Our target was 1,4-dihydroxy-6-naphthoate synthase from Paenibacillus. Its site combined strands, short helical stretches and loops, with hydrophobic patches bordered by charged side chains.

Here is the target's sequence: MVKPNLFCKVFIDTEIHQDELLHLINSEISGEVNKLEITNSTLIIEIRKNVEFDSVRSENLSDGFLFYKYYLEIEPFSEVVERDYIKAVADLLKKLWESNIGAVAACDFEDLLPRNSR

We began from this minibinder of 93 residues: DEEEEEAKKEILEGFRKFLRSLGKSEEKVAVFVAYFDVAFSLRAPRVLLRLVKRGIVSAEELIKALANAAKKVSLSRVREFLEKAIELVKEAR

In silico complex, binder last:
């Protein structure tokens, strides 16, 4: 089986401002911040506004997450072990859900990530 | 990369025309295009399997759309992505 690509998008449903979202994410990963990018020893994360944002579609479609307000672009930092990277993404998802923020990952390895039943 | 962005725009417009010719709703067209944009930007073709699982298109419709795009694209790295996606959809059927 070919190894999956490790790049990941996490779509974010929140009404908080992107600066607040940045601080929340960094409370989990404790990285170095540069504008809307956070880097630690495992991850590089960038917050982006979703140009496809559409609140009606996000609420009315089963795949409405594609139209959420923000998404994160996530990639491994350097040559991290794949298992450690995937766990870090999983822990970030759990942190977002614990904070009542809708978060849905789209990537080649999504079957290895936890699911939020919501 | 400007060349890849232009190729993507042409591919997406081709998808819209094809899906509309099949009678797909504008909402299904939007979901298809959004999924492709995610899969392409990440080089993550497995994301496209969601289109079939969610009933946006059939596997045969997805294969046809990807094949039409692959025939027209000039950049080999973009064509290779499309061809890998086609193989994944065929294997998942």
């Amino acid at each position: 089986m070919v190894k999956p690509n490790l790049f990941c998008k996490v779509f974010i449903d929140t009404e908080i401002h992107q600066d607040e979202l940045l601080h929340l994410i960094n409370s989990e990963i404790s990285g170095e911040v540069n504008k809307l990018e956070i880097t630690n020893s495992t991850l590089i994360i960038e917050i982006r506004k979703n140009v496809e944002f559409d609140s009606v579609r996000s609420e009315n479609l089963s795949d409405g997450f594609l139209f959420y307000k923000y998404y994160l672009e996530i990639e491994p930092f350097s040559e991290v072990v794949e298992r450690d990277y995937i766990k870090a993404v999983a822990d970030l998802l759990k942190k977002l859900w614990e904070s009542n923020i809708g978060a849905v990952a789209a990537c080649d390895f999504e079957d290895l990530l936890p699911r939020n039943s919501r | 990369d400007e060349e890849e962005e232009e190729a993507k725009k042409e591919i997406l417009e081709g998808f819209r025309k094809f899906l509309r010719s099949l009678g797909k709703s504008e909402e299904k067209v939007a979901v298809f295009v959004a999924y492709f944009d995610v899969a392409f930007s990440l080089r993550a073709p497995r994301v496209l399997l969601r289109l079939v699982k969610r009933g946006i298109v059939s596997a045969e419709e997805l294969i046809k759309a990807l094949a039409n795009a692959a025939k027209k694209v000039s950049l080999s790295r973009v064509r290779e992505f499309l061809e890998k996606a086609i193989e994944l959809v065929k294997e998942a059927r």

Every structure and outcome here was predicted by computer, and none has been tested at the bench.

At the start, the binder's second helix ran along the target's Leu61, Asp63 and Phe65 to Phe67, then crossed its Phe7 to Phe11. A loop led into the binder's third helix, which met the target's Cys107, Asp108, Glu110 and Asp63. Each new design was made from the best one so far, which I'll call the current lead.

## Design 1: Positions 30 and 43

Changing the binder's Ala30 to Met and Arg43 to Ile left predicted affinity about level. In the second helix, methionine rested against the target's Arg57 and Phe67, which alanine had only grazed. In the loop, isoleucine just brushed the target's Asn5 and Asp108, as arginine had. Extra packing appeared elsewhere too, without a net gain, so the starting design remained the current lead.

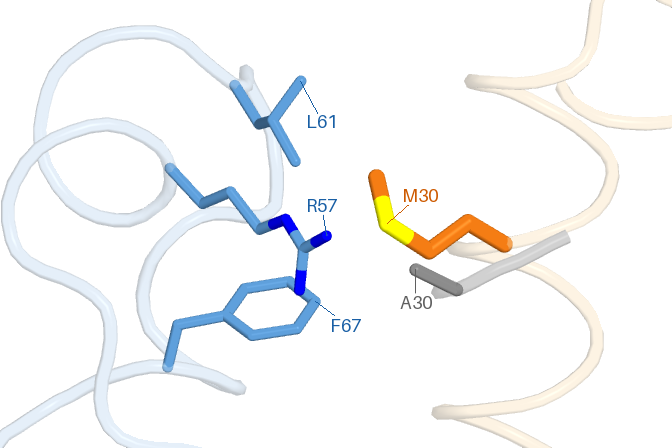
Ala30 to Met, with the old side chain in gray, the new one in orange, and the target's Arg57, Leu61 and Phe67 in blue. Here and below, any dashes link polar atoms that lie close in one sampled model; the discussion ignores those that don't recur across predictions.

## Design 2: Positions 34 and 44

Ala34 to Val with Ala44 to Ile was predicted to diminish binding greatly. Ala34, in the second helix, had touched the target's Leu66, and Ala44, in the loop, its Asp108. The new binder could not be placed reliably. Branched side chains may have crowded these spots, though either change could have been responsible.

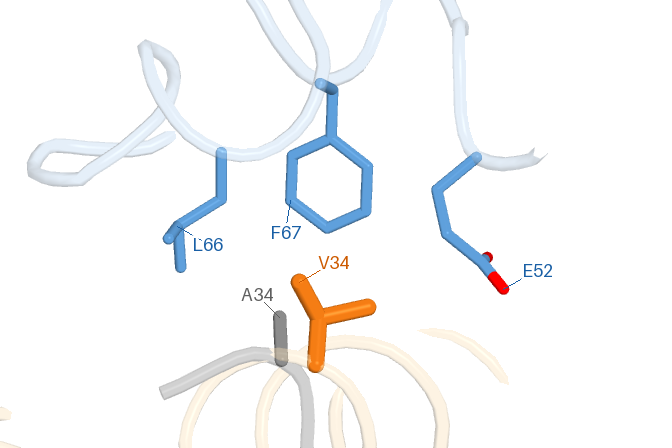
Ala34 to Val beside the target's Glu52, Leu66 and Phe67.

## Design 3: Positions 30 and 35

With Ala30 to Leu and Tyr35 to Phe, both in the second helix, predicted affinity fell. Leucine made fuller contact with the target's Arg57 and Phe67. Phenylalanine kept the ring against the target's Asp63, Phe65 and Leu66, but had no hydroxyl to hydrogen-bond with Asp63. The binder's Ser41 also lost its hydrogen bond to the target's Lys9. The polar losses may have outweighed the added packing.

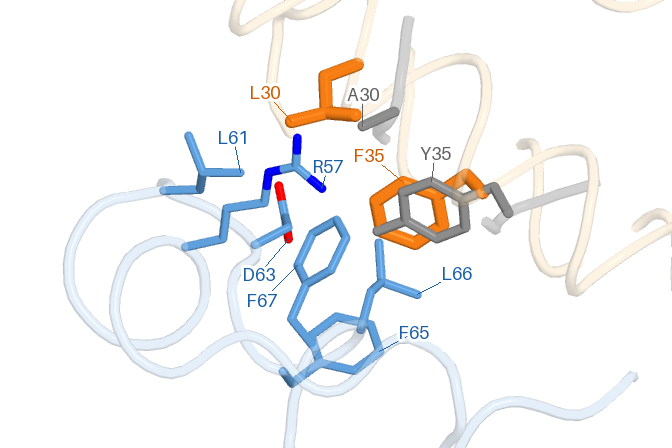
Tyr35 to Phe and Ala30 to Leu among the target's Arg57, Asp63, Phe65, Leu66 and Phe67.

## Design 4: Positions 27 and 43

Glu27 to Leu together with Arg43 to His was predicted to be harmful. In the second helix, leucine lay against the target's Leu61 as glutamate had, while histidine traded arginine's glancing contacts for packing against the target's Pro4. These contacts did not explain the decline.

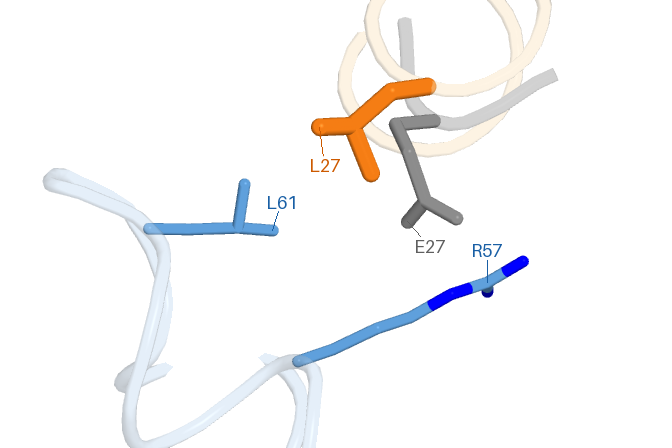
Glu27 to Leu near the target's Arg57 and Leu61.

## Design 5: Positions 41 and 46

Next came Ser41 to Asn and Arg46 to Glu, and predicted affinity fell sharply. Ser41 had hydrogen-bonded to the target's Lys9, and Arg46, in the third helix, had held the target's Asp108 through packing and a backbone hydrogen bond. No dependable bound arrangement emerged. A glutamate beside that aspartate might be repelled, but its effect could not be separated from the asparagine's.

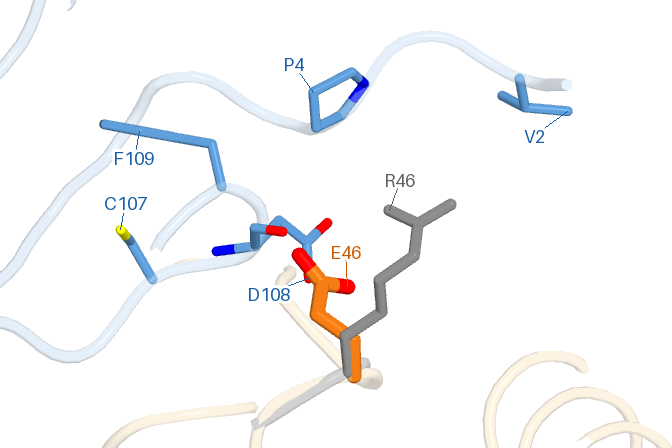
Arg46 to Glu, overlaid on the earlier design's pose, with the target's Val2, Pro4 and Asp108.

## Design 6: Positions 43 and 50

Arg43 to Leu and Arg50 to Ile were together predicted to diminish binding. Position 43 stayed at the fringe of the interface. In the third helix, Arg50 had formed a salt bridge with the target's Glu110, whereas isoleucine found no lasting partner. The binder's Arg46 also let go of the target's Asp108, suggesting a looser hold on this acidic stretch.

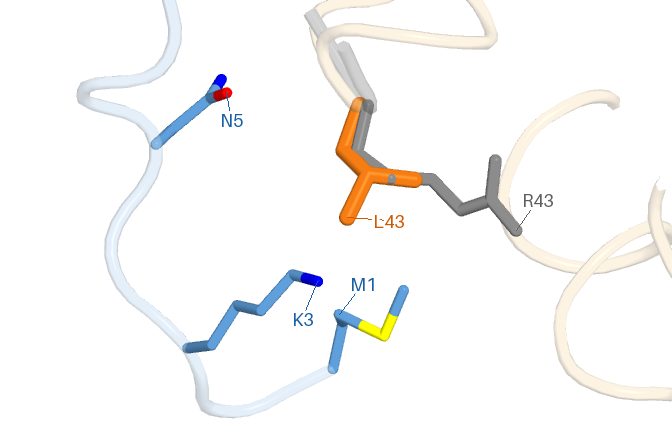
Arg43 to Leu near the target's Met1, Lys3 and Asn5.

## Design 7: Positions 46 and 88

With Arg46 to Tyr and Leu88 to Val, predicted affinity rose. Tyrosine kept arginine's contacts with the target's Asp108, settled against its Val2 and Pro4, and hydrogen-bonded to the backbone of Val2. In the binder's fifth helix, Val88 reached the target's Val2 where leucine had made no consistent contact, and neighboring Glu87 joined it. A ring tipped with a hydroxyl plausibly suited the target's N-terminal segment, which offered both nonpolar side chains and accessible backbone. Both changes were carried into the new current lead.

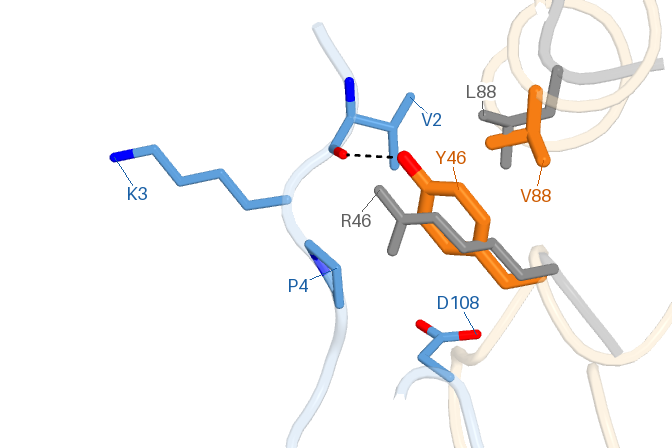
Arg46 to Tyr and Leu88 to Val with the target's Val2, Lys3, Pro4 and Asp108.

## Design 8: Position 42

Leu42 to Phe, at the end of the second helix, was predicted to be very harmful. Like leucine, the ring lay against the target's Phe7, Cys8 and Lys9, and it added contact with its Glu73 and a backbone hydrogen bond to its Asn5. Yet the binder's Ser41 lost its bond to the target's Lys9, and both Ala34 and Ala44 lost packing. The larger side chain probably displaced its neighbors from the surface.

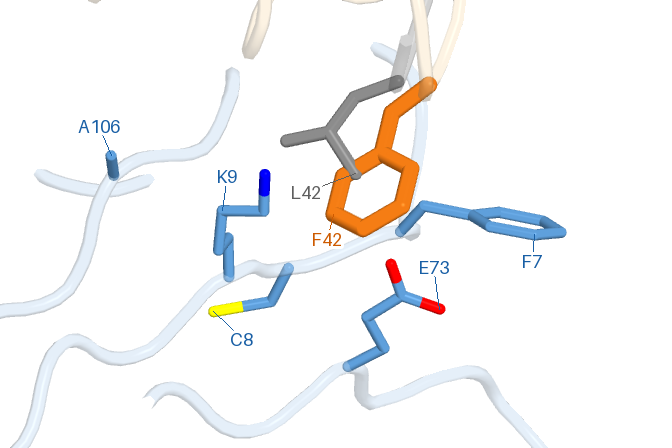
Leu42 to Phe among the target's Phe7, Cys8, Lys9 and Glu73.

## Design 9: Positions 27 and 44

Pairing Glu27 to Leu with Ala44 to Lys made predicted affinity fall steeply. The original residues had touched the target's Leu61 and Asp108, respectively, but the binder's placement now became uncertain. You might expect lysine to suit a nearby aspartate. Perhaps it lacked room, although the leucine may also have contributed.

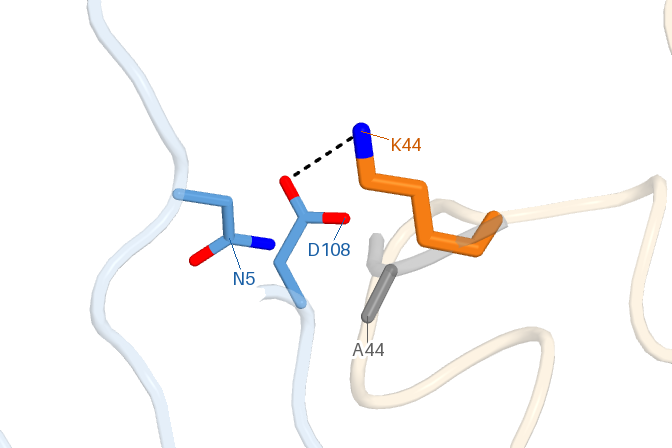
Ala44 to Lys beside the target's Asn5 and Asp108.

## Design 10: Position 35

On its own, Tyr35 to Phe was predicted to diminish binding severely. The ring still met the target's Asp63, Phe65 and Leu66, and only the hydrogen bond to Asp63 disappeared. This comparison isolated the hydroxyl and suggested that its bond to the carboxylate mattered a great deal.

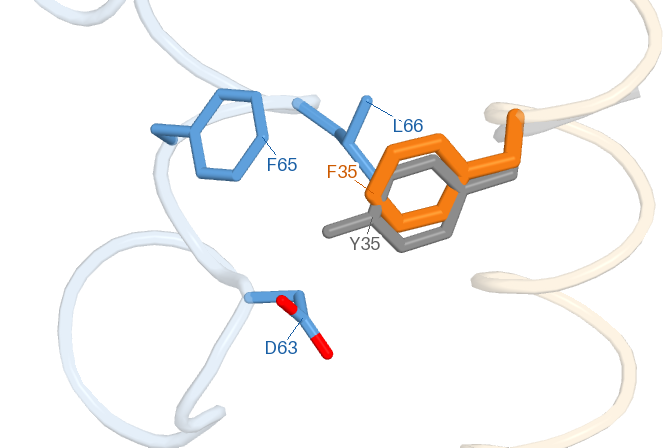
Tyr35 to Phe with the target's Asp63, Phe65 and Leu66.

## Design 11: Position 84

Lys84 to Asp, in the fifth helix, was predicted to boost binding. Lysine had only skimmed the target's Val2, while aspartate sat against it. No salt bridge appeared, so the shorter side chain may simply have fitted better beside the target's N-terminus. This design became the current lead, adding Asp84 to Tyr46 and Val88.

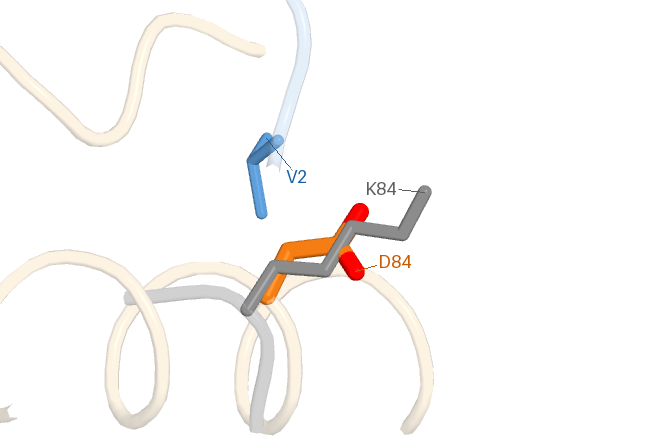
Lys84 to Asp next to the target's Val2.

## Design 12: Position 46

After Tyr46 to Val, predicted affinity fell a long way. Valine still touched the target's Asp108, but gave up the backbone hydrogen bond there and all contact with its Val2 and Pro4. The binder's Asp84 came away from Val2 as well. Valine was presumably too short to bridge these parts of the target.

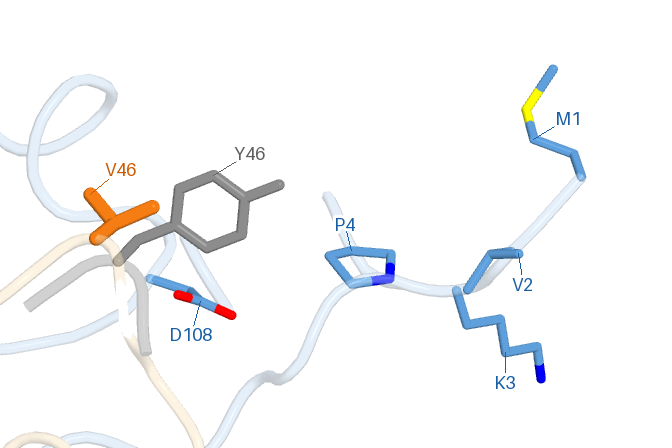
Tyr46 to Val with the target's Met1, Val2, Lys3, Pro4 and Asp108.

## Design 13: Position 44

The single change Ala44 to Arg was predicted to be highly harmful. Alanine had nestled against the target's Asp108, and with arginine the complex could not be modelled with any certainty. This time no second change shared the blame. Limited space seemed the likeliest cause, despite the complementary charge.

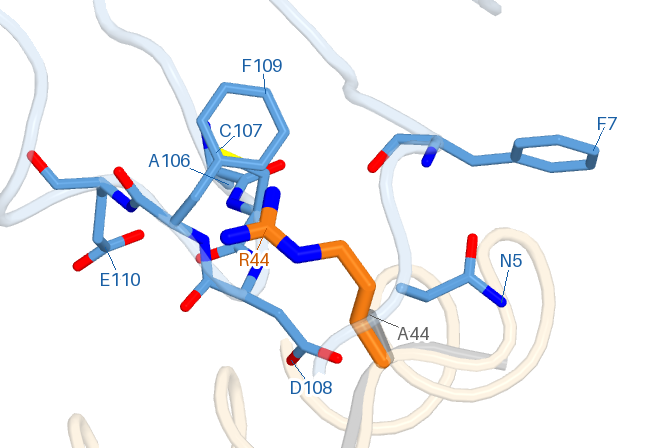
Ala44 to Arg, overlaid on the earlier design's pose, with the target's Asn5, Phe7, Cys107 and Asp108.

## Design 14: Positions 35 and 84

Combining Tyr35 to Phe with Asp84 to Pro was predicted to diminish binding substantially. The hydrogen bond to the target's Asp63 vanished again. Proline kept contact with the target's Val2, but backbone hydrogen bonds were lost between the binder's Glu87 and the target's Met1, and between its Leu42 and the target's Asn5. Since phenylalanine alone had been so costly, proline's share remained unclear.

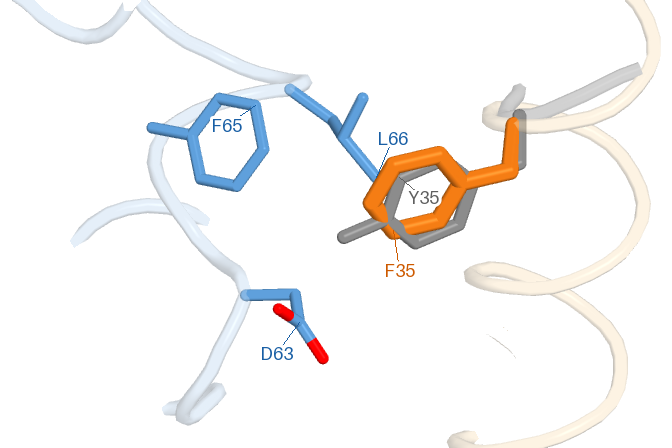
Tyr35 to Phe beside the target's Asp63, Phe65 and Leu66.

## Design 15: Position 35

Tyr35 to Phe was then made alone, now with Asp84 in place, and predicted affinity again fell sharply. The ring's packing survived and the hydrogen bond to the target's Asp63 did not. The gain in the fifth helix had evidently not made that hydroxyl dispensable.

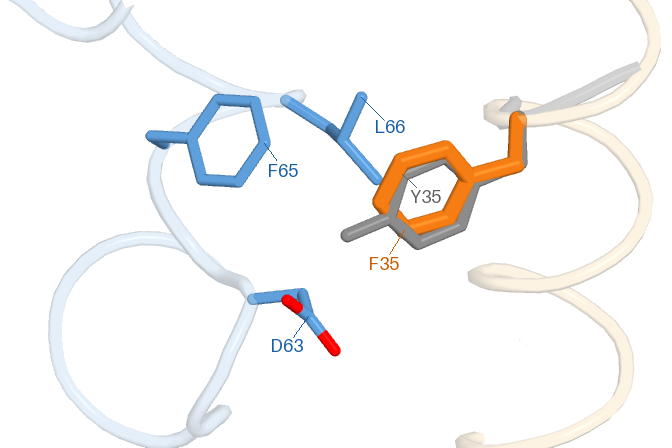
The target's Asp63, Phe65 and Leu66 around the binder's Tyr35 to Phe change.

## Design 16: Position 27

Glu27 to Thr was predicted to be strongly harmful. Both side chains touched the target's Leu61, so the contacts offered no explanation. Threonine is generally less comfortable in a helix than glutamate, but that would not account for the earlier designs with leucine here.

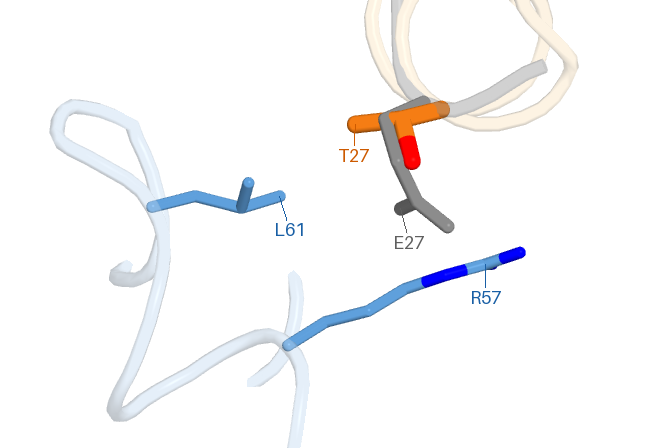
Glu27 to Thr near the target's Arg57 and Leu61.

## Design 17: Positions 44 and 54

Ala44 to Tyr with Arg54 to Asn brought a large fall in predicted affinity. Tyrosine added a hydrogen bond to the target's Asp108. In the third helix, asparagine replaced arginine's packing and salt bridge at the target's Asp63 with a hydrogen bond. Contacts shifted along the second helix too: the binder's Asp37 gained a salt bridge to the target's Lys9, while packing against the target's Leu61, Phe65 and Lys9 was lost. Bulk in the loop, the missing charge, or both may have unsettled the fit.

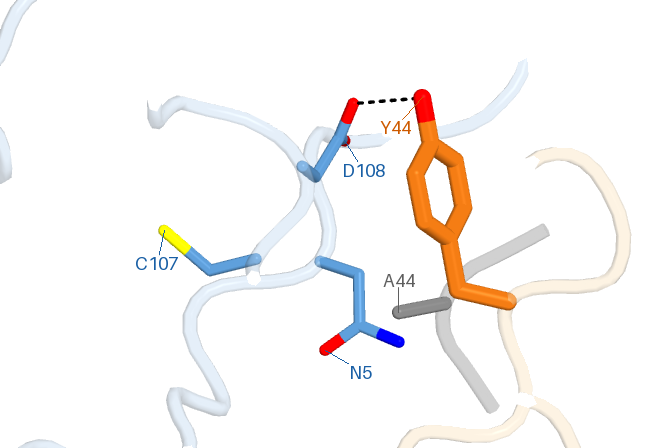
Ala44 to Tyr with the target's Asn5, Cys107 and Asp108.

## Design 18: Positions 30 and 43

Ala30 to Ile with Arg43 to Gly was predicted to be helpful. In the current lead, alanine had touched the target's Phe67, and isoleucine extended that contact to its Arg57. Glycine kept the backbone hydrogen bond that arginine by then made to the target's Asn5. The binder's Glu91 gained a hydrogen bond to the backbone of the target's Met1, although some contacts with the target's Lys9 and Asp108 dropped away. Fuller packing or a more flexible loop could have helped, and both changes were kept.

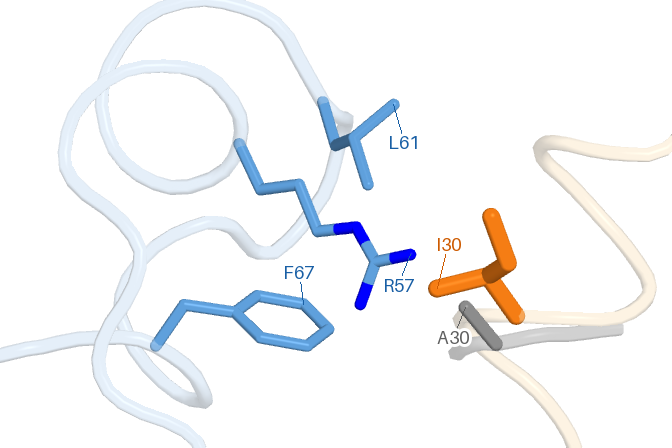
Ala30 to Ile beside the target's Arg57, Leu61 and Phe67.

## What this target wanted

Design 18 was the best overall, with predicted affinity far above the start. It carried Ala30 to Ile, Arg43 to Gly, Arg46 to Tyr, Lys84 to Asp and Leu88 to Val.

Its sequence was: DEEEEEAKKEILEGFRKFLRSLGKSEEKVIVFVAYFDVAFSLGAPYVLLRLVKRGIVSAEELIKALANAAKKVSLSRVREFLEDAIEVVKEAR

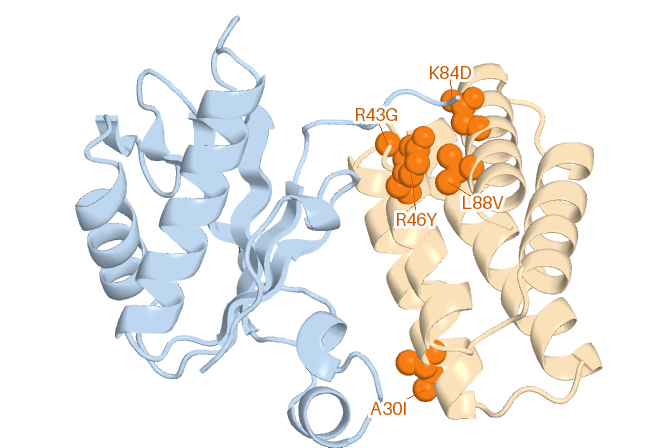
The whole final complex, with the target in pale blue, the binder in pale orange, and side chains that differ from the start as orange spheres.

So what did the predictions favor? Above all, they favored tyrosines at binder positions 35 and 46. The first bonded to the target's Asp63 while covering its Phe65 and Leu66, and the second linked its Asp108 to its Val2 and Pro4. Between them, leucine suited position 42, against the target's Phe7 to Lys9, and small alanine suited position 44. Aspartate was preferred to lysine at 84, where the fifth helix met the target's N-terminus, and glutamate was best kept at 27, for reasons the contacts did not reveal.

Other preferences rested on paired changes and were less certain: isoleucine at 30, glycine at 43, valine at 88, serine at 41 for the target's Lys9, and arginines at 50 and 54 for its Glu110 and Asp63.

The predictions argued against removing the hydroxyl at 35, shrinking 46 to valine, enlarging 42 to phenylalanine, or putting anything bulky at 44. They favored extra packing where the anchoring tyrosines, the Ser41 hydrogen bond and the arginine salt bridges all stayed in place.